Antibody mutations against a DUF6950 family protein

The target, a DUF6950 family protein from Martelella limonii: MAEAERGAPAMMRTTEYVDWKQQWDGVPVVWGESDCTAWAARWVEFATGKKLDLPKWNSRRDAQRLIAEAGSLEALWDEHLAKVGIYQTSEARWGDVGIMNTTVAGPVGGIFSPWAAGFNWRAEDGIRLLSIRPANLIAIWSVGYNPD

The starting antibody Fv: VH: DVQLQESGPSLVKPSQTLSLTCSVTGDSITSDYWSWIRKFPGNRLEYMGYVDKDGDTFYNPSLKSRISITRDTSKNQYYLDLNSVTTEDTATYYCANGDYDYWGQGTLVTVSA VL: DIVLTQSPATLSVTPGNSVSLSCRASQSVWFLLHWYQQKSHESPRLLIKAISERASGIPSRFSGSGSGTDFTLSINSVETEDFGMYFCQQLMGENRTFGGGTKLEIK

This is the structural model for those sequences.
């Protein structure tokens, strides 16, 4: 998958995000590589240049076991993002990652984006857009892609 | 590219139902959110509501008892019904996609006896 | 509902000069703030999304800034084609409300 250098000249961050996101078009979901959590992790690495040393998982069952061991998807993310200095915040900026609750898949990880739905996540049938609703927000982590 | 076009009556009498159609080409209406917005005389915009990818709706609370947004996926159209109109509902009505980068041309609806 | 207050209501400018338009939200809308231009007899045109991201085809003289509750649209070196109405919209609430607008007119 893409290992493009973070740090291209400012101005075109939306173009950079779109180019990064488009590389996943047509890529099948592979647990541990391109599912919603792995997908968000690749974004964090791309956006920050940091390396996430994540546990391996090869199936939905493996993912569920890791989540159960951590206590929740939020706890799992919090543990691993903290190791690279990425911490929770109360307000998202676009490019941050987070977890939203859904009726179809339960908690899902994704990226807060500037497009109308405000949140992109990797489902089995592709990248989906989800409207941000406060009642469904579980957690936000400050990635710093768009620092203001 | 996506194109949206509003259609419906330009004149509606008070107490009747205003019914508009938005015809969408270039994208499936099941792949996006679709909104209705209106512009009053005096250049004030009001968000009316949307229908989402799953057919679920949101309505502006100020309109909630009077508004209905529906869709027909086989025709690639979505609709606005606004009940019990008054002269204060006179406005230009727009349909727009979920990113608001595509808008219809707008249709002026006058409510008058 | 989240209220967006735009100021000034009318802004008169000589072409070539720069202007700033204000939008203030009654509560935080994070980055979920868009700007639109609407000229007479036209549909609204998306200018800026997510505070600062120019929409496709929008000239670089348009820029957006701000955070949380206070937002600014800046037009560097106004051109004659820029005169018209400008609106902000928030997407934090499901009721995606608009500001009252700023009319940009020739001085």
């Amino acid at each position: 998958m893409a290992e493009a250098e973070r740090g291209a000249p400012a101005m075109m961050r939306t173009t950079e995000y779109v180019d990064w996101k488009q590389q996943w078009d047509g890529v099948p979901v592979v647990w541990g590589e391109s599912d919603c959590t792995a997908w968000a992790a690749r974004w964090v690495e791309f956006a920050t240049g940091k390396k996430l040393d994540l546990p391996k998982w090869n199936s939905r069952r493996d993912a569920q076991r890791l989540i159960a061991e951590a206590g929740s998807l939020e706890a799992l993310w919090d543990e691993h993002l903290a190791k690279v200095g990425i911490y929770q915040t109360s307000e998202a900026r676009w490019g941050d990652v987070g977890i939203m609750n859904t009726t179809v898949a339960g908690p899902v990880g994704g990226i807060f984006s500037p497009w109308a739905a405000g949140f992109n996540w990797r489902a089995e049938d592709g990248i989906r857009l989800l409207s941000i609703r406060p009642a469904n927000l579980i957690a936000i982590w400050s990635v710093g892609y768009n620092p203001d | 590219d996506v194109q949206l076009q509003e259609s419906g009556p330009s004149l509606v009498k008070p107490s009747q139902t205003l019914s508009l159609t938005c015809s969408v080409t270039g994208d499936s209406i099941t792949s996006d959110y679709w909104s209705w917005i209106r512009k009053f005389p005096g250049n004030r915009l009001e968000y009316m509501g949307y229908v989402d990818k799953d057919g679920d709706t949101f309505y502006n609370p100020s309109l909630k008892s009077r508004i209905s947004i529906t869709r027909d996926t086989s025709k690639n159209q979505y609709y606005l019904d606004l009940n019990s109109v008054t002269t204060e509902d006179t406005a230009t009505y727009y349909c727009a996609n979920g990113d608001y980068d595509y808008w219809g041309q707008g249709t002026l609806v006058t409510v008058s006896a | 509902d989240i209220v967006l207050t735009q100021s000034p209501a009318t802004l008169s400018v000589t072409p070539g000069n720069s202007v700033s338009l204000s939008c203030r939200a009654s509560q935080s809308v994070w980055f979920l703030l868009h700007w639109y231009q609407q000229k007479s007899h036209e549909s609204p045109r998306l200018l800026i999304k997510a505070i600062s991201e120019r929409a496709s085809g929008i000239p670089s003289r348009f820029s957006g800034s701000g955070s949380g509750t206070d937002f600014t649209l800046s037009i560097n070196s106004v051109e004659t084609e820029d005169f018209g109405m400008y609106f902000c919209q928030q997407l934090m609430g499901e009721n995606r409300t608009f500001g009252g607008g700023t009319k940009l007119e020739i001085k």

The site included target loop residues S90–W94 and S113–G118, the strand R128–S131 and neighboring I132–P134. Numbering runs sequentially along each chain, without an antibody numbering scheme. All structures were modeled, so every binding effect here is a prediction.

1. Heavy-chain D99E with light-chain S28L was predicted to impair binding severely. D99 had rested against target W115 and hydrogen-bonded to the A116 backbone, while S28 bonded to target E91. Glutamate reaches farther than aspartate, and leucine has no hydroxyl, so either bond may have suffered. The variant could not be placed reliably, and the starting antibody remained the working design.

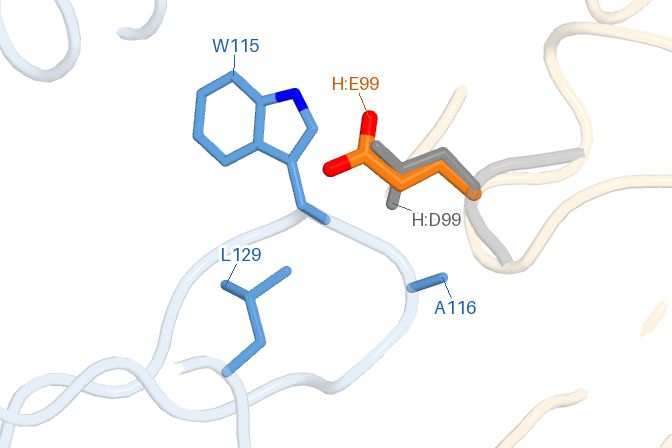
Heavy-chain D99E overlaid on the earlier pose near target W115, A116 and L129, with the old side chain gray, the new one orange and target residues blue. Here and below, any dashes link polar atoms that lie close in one sampled model; only those that persist from model to model count as bonds in the text.

2. With light-chain F31L, E94K and R96Y, predicted affinity fell sharply. F31 had lain against target A92, R93, W94, F112 and S113. E94 had formed a salt bridge with target R133, and R96 a hydrogen bond with target S131. The trial removed a ring and changed two charges at once, and with no dependable pose, their effects could not be separated.

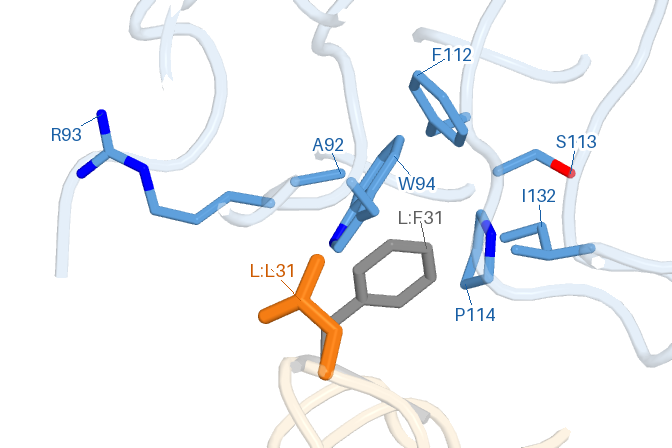
Light-chain F31L overlaid on the earlier pose among target A92–W94 and F112–P114.

3. Heavy-chain Y33L and K53R, together with light-chain L32S, made the antibody far less likely to bind, by the model. Y33 had hydrogen-bonded to the target S131 backbone, K53 had grazed target L129, and L32 had leaned on target I132. No clear pose emerged. Losing a polar group at 33 or hydrophobic bulk at 32 could have contributed, but neither was tested alone.

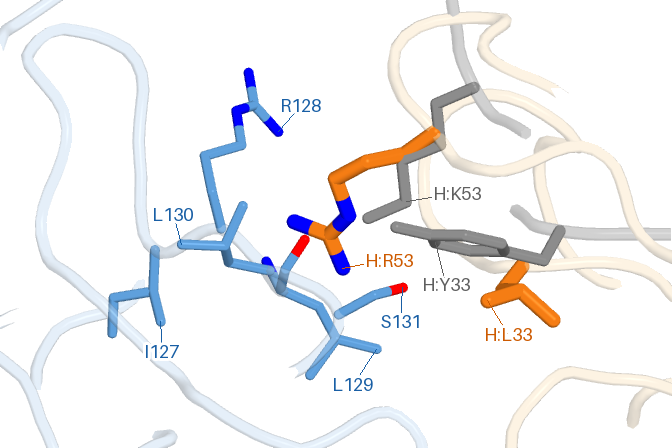
Heavy-chain K53R and Y33L beside target I127–S131.

4. Light-chain W30Q was expected to reduce affinity greatly. The tryptophan had covered target E91, A92, F112, I132, L137 and I140, a largely hydrophobic patch. Smaller, polar glutamine presumably could not replace that broad ring, and the model found no convincing placement.

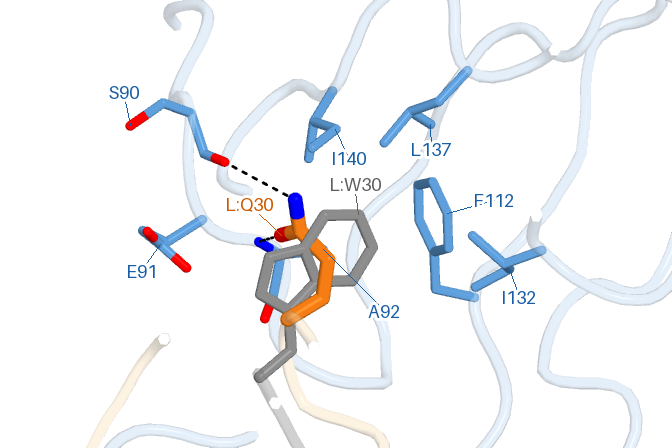
Light-chain W30Q near target E91, A92, F112, I132, L137 and I140.

5. Heavy-chain G98D with Y100F was inferior by the score. G98 had brushed target A116, and Y100 had sat against it. The new pose was uncertain. A charged side chain may have crowded the space glycine left open, or the tyrosine hydroxyl may have mattered.

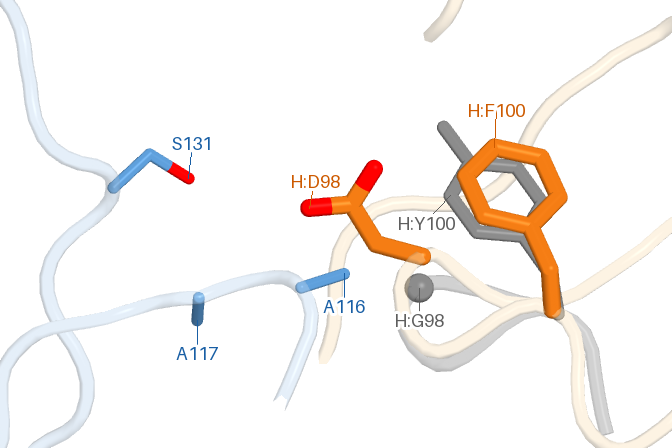
Heavy-chain G98D and Y100F near target A116, A117 and S131.

6. Light-chain F31M brought a steep fall in predicted affinity, and no trustworthy pose. Methionine is hydrophobic but flexible and lacks a flat face. Tested alone, it suggested that the surface around target W94 and F112 needed the shape of a ring as well as nonpolar atoms.

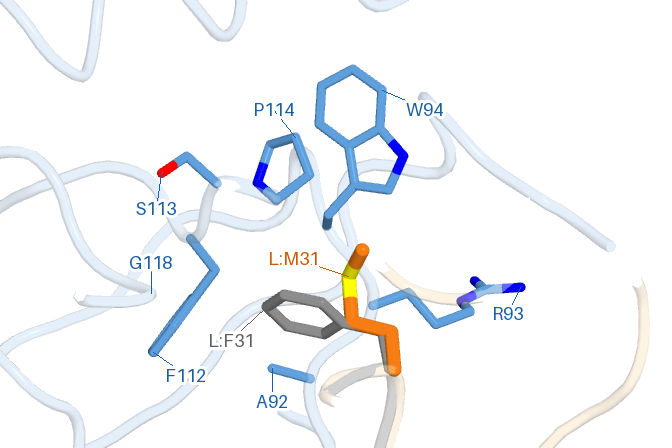
Light-chain F31M overlaid on the earlier pose near target A92–W94 and F112–P114.

7. Heavy-chain D99S was predicted to impair binding. Serine can hydrogen-bond, but it may have been too short to reach the target A116 backbone or cover W115 as aspartate had. The pose was too doubtful to confirm this, and the working design was still the starting antibody.

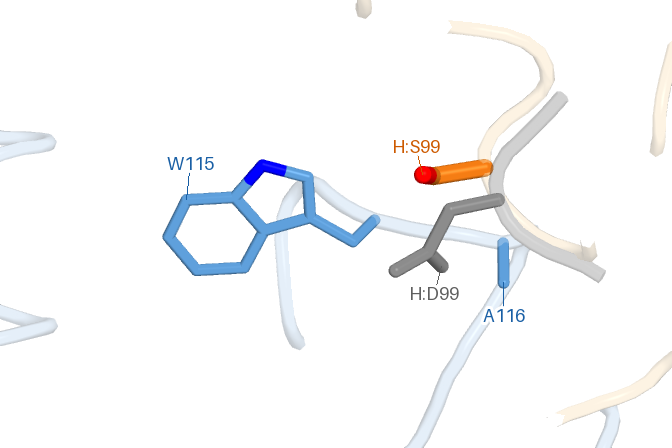
Heavy-chain D99S beside target W115 and A116.

8. Light-chain E53I was expected to enhance affinity greatly. Glutamate had touched target T14 and W94, hydrogen-bonding to the latter. Isoleucine gave up that bond, kept both neighbors and added target P114. A branched hydrocarbon probably suited the tryptophan and proline rings better than a partly buried charge. Heavy-chain Y100 lost target A116 and light-chain K49 lost target W115, yet this became the working design.

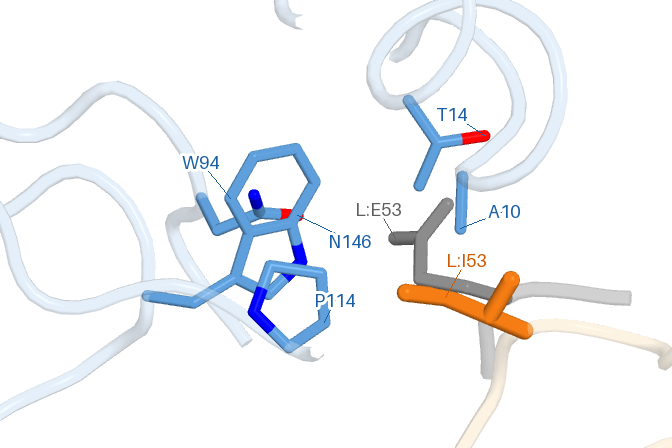
Light-chain E53I among target T14, W94 and P114.

9. With heavy-chain K53Q and F58S, predicted affinity rose. Glutamine kept lysine's contact with target L129 and added a hydrogen bond to its backbone, a good use of an amide beside a strand. S58 just reached target R133, where F58 had made no lasting contact. Light-chain K49 regained target W115, while light-chain E94 lost its salt bridge to R133, which thus appeared dispensable. Both mutations were carried forward, their shares of the gain unknown.

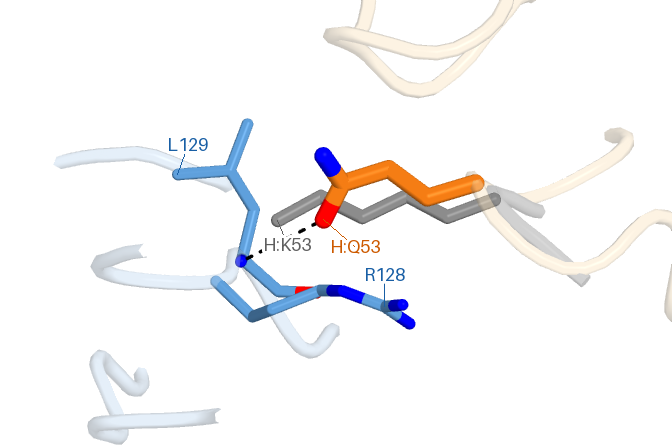
Heavy-chain K53Q near target R128 and L129, with the old binder overlaid on the new pose.

10. Light-chain F31S left the antibody much less likely to bind, by the model. The ring had by then also reached target P114, and tiny, polar serine presumably left that whole surface uncovered. As with leucine and methionine here, no reliable pose was found.

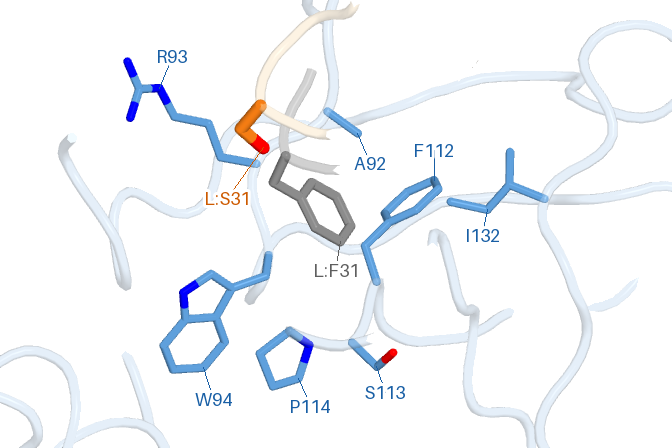
Light-chain F31S near target A92–W94 and F112–P114.

11. Heavy-chain S58D with light-chain M92I left predicted affinity essentially unchanged. Aspartate turned a glancing contact with target R133 into a salt bridge, perhaps worth little because both charges had to shed water. Isoleucine skimmed target P134, as methionine had, and also I132. Neither mutation was kept.

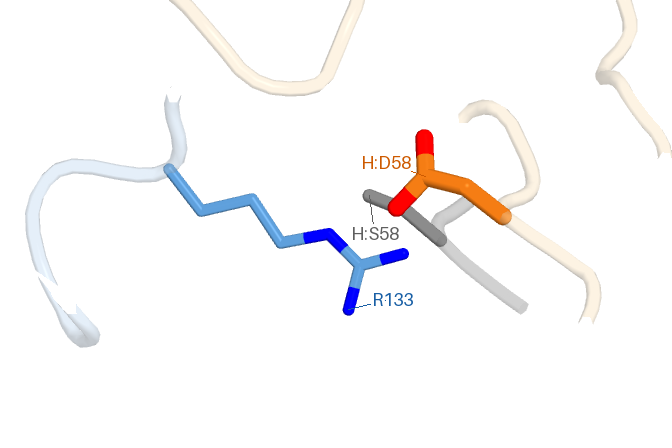
Heavy-chain S58D beside target R133.

12. Light-chain W30M with L32F was inferior by the score. Methionine retained target E91, A92 and I140 but lost I132 and L137. F32 kept target I132 and added G118, and light-chain R96 gained a bond to the target A116 backbone. Given W30Q, losing the tryptophan was the likelier cause, though it was not isolated here. The working design stood.

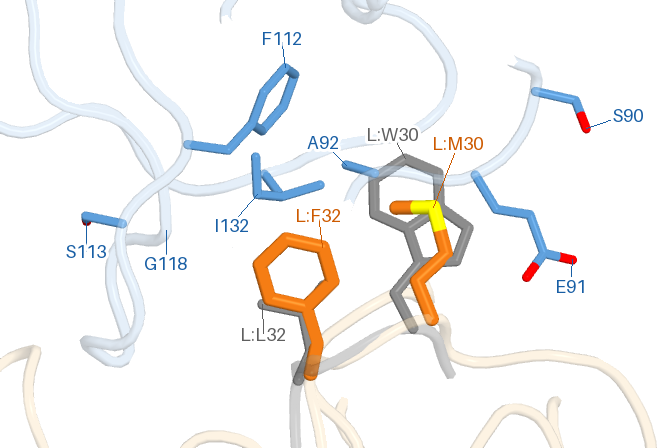
Light-chain W30M and L32F near target E91, A92, F112, G118 and I132.

13. Heavy-chain Y33E, with light-chain M92F and R96K, was predicted to improve binding. E33 lost tyrosine's contact with target L129 but kept L130 and the S131 backbone bond, adding a bond to the S131 side chain. K96 bonded to the target I132 backbone, whereas R96 had bonded to S131. F92 settled against target I132 and P134, a nonpolar surface methionine had only grazed, and heavy-chain Q53 gained target R128. Both polar pairing and fuller packing may have helped, and all three mutations entered the working design.

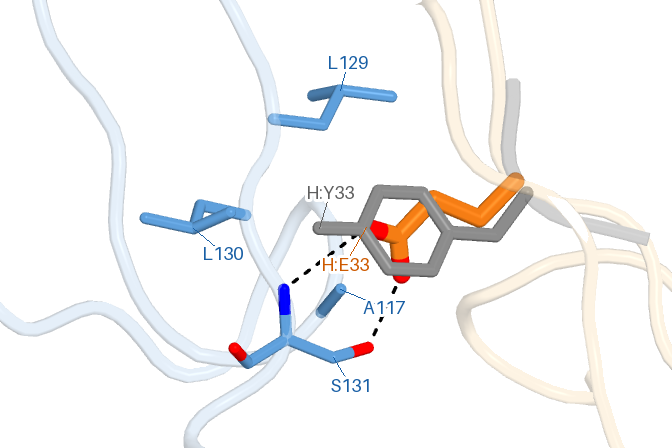
Heavy-chain Y33E near target A117 and L129–S131.

14. Heavy-chain I29V with D99L was about equal by the score. Neither residue at 29 touched the target consistently. Leucine gave up aspartate's bonds to the target A116 and A117 backbone but nestled against W115 and A116. Heavy-chain E33 gained target L129, light-chain F31 gained P114, and light-chain I53 gained W115. Packing may have offset the lost bonds, something serine would have been too small to do. The mutations were not adopted.

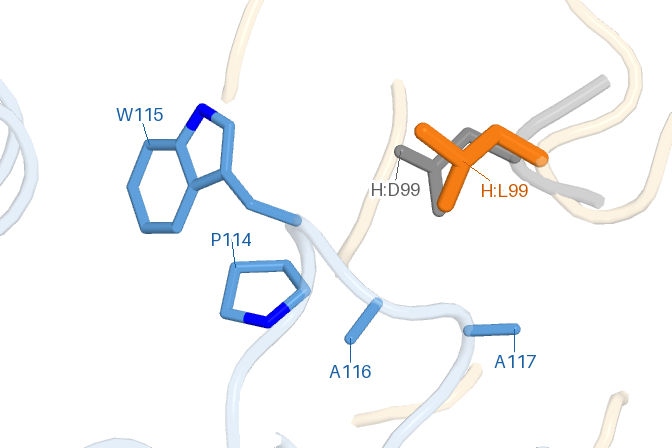
Heavy-chain D99L beside target P114–A117.

The best design came from trial 13 and was far more likely to bind than the start, by the model, with a confidently predicted interface. It carried heavy-chain Y33E, K53Q and F58S and light-chain E53I, M92F and R96K.

The final sequences: VH: DVQLQESGPSLVKPSQTLSLTCSVTGDSITSDEWSWIRKFPGNRLEYMGYVDQDGDTSYNPSLKSRISITRDTSKNQYYLDLNSVTTEDTATYYCANGDYDYWGQGTLVTVSA VL: DIVLTQSPATLSVTPGNSVSLSCRASQSVWFLLHWYQQKSHESPRLLIKAISIRASGIPSRFSGSGSGTDFTLSINSVETEDFGMYFCQQLFGENKTFGGGTKLEIK

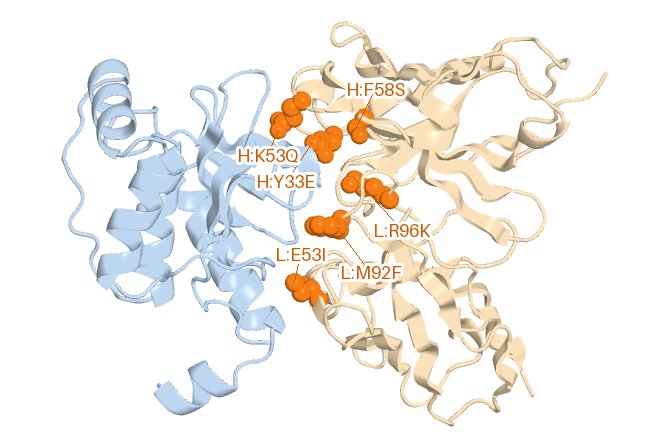
The final complex, with the target pale blue, the binder pale orange and side chains differing from the start as orange spheres.

For this target, the predictions favored a hydrophobic light-chain core: W30 over target F112, I132, L137 and I140, F31 against W94 and F112, and isoleucine at 53 between T14, W94 and P114. With less certainty, since these mutations came in groups, they favored light-chain F92 on target I132 and P134, and hydrogen-bonding partners along target L129–I132, namely heavy-chain Q53 and E33 and light-chain K96. Heavy-chain 99, facing target W115 and A116, suited aspartate and apparently tolerated leucine. The predictions argued against serine there, against non-aromatic replacements at light-chain 30 and 31, against glutamate at light-chain 53, and against counting on a salt bridge to target R133 for added affinity.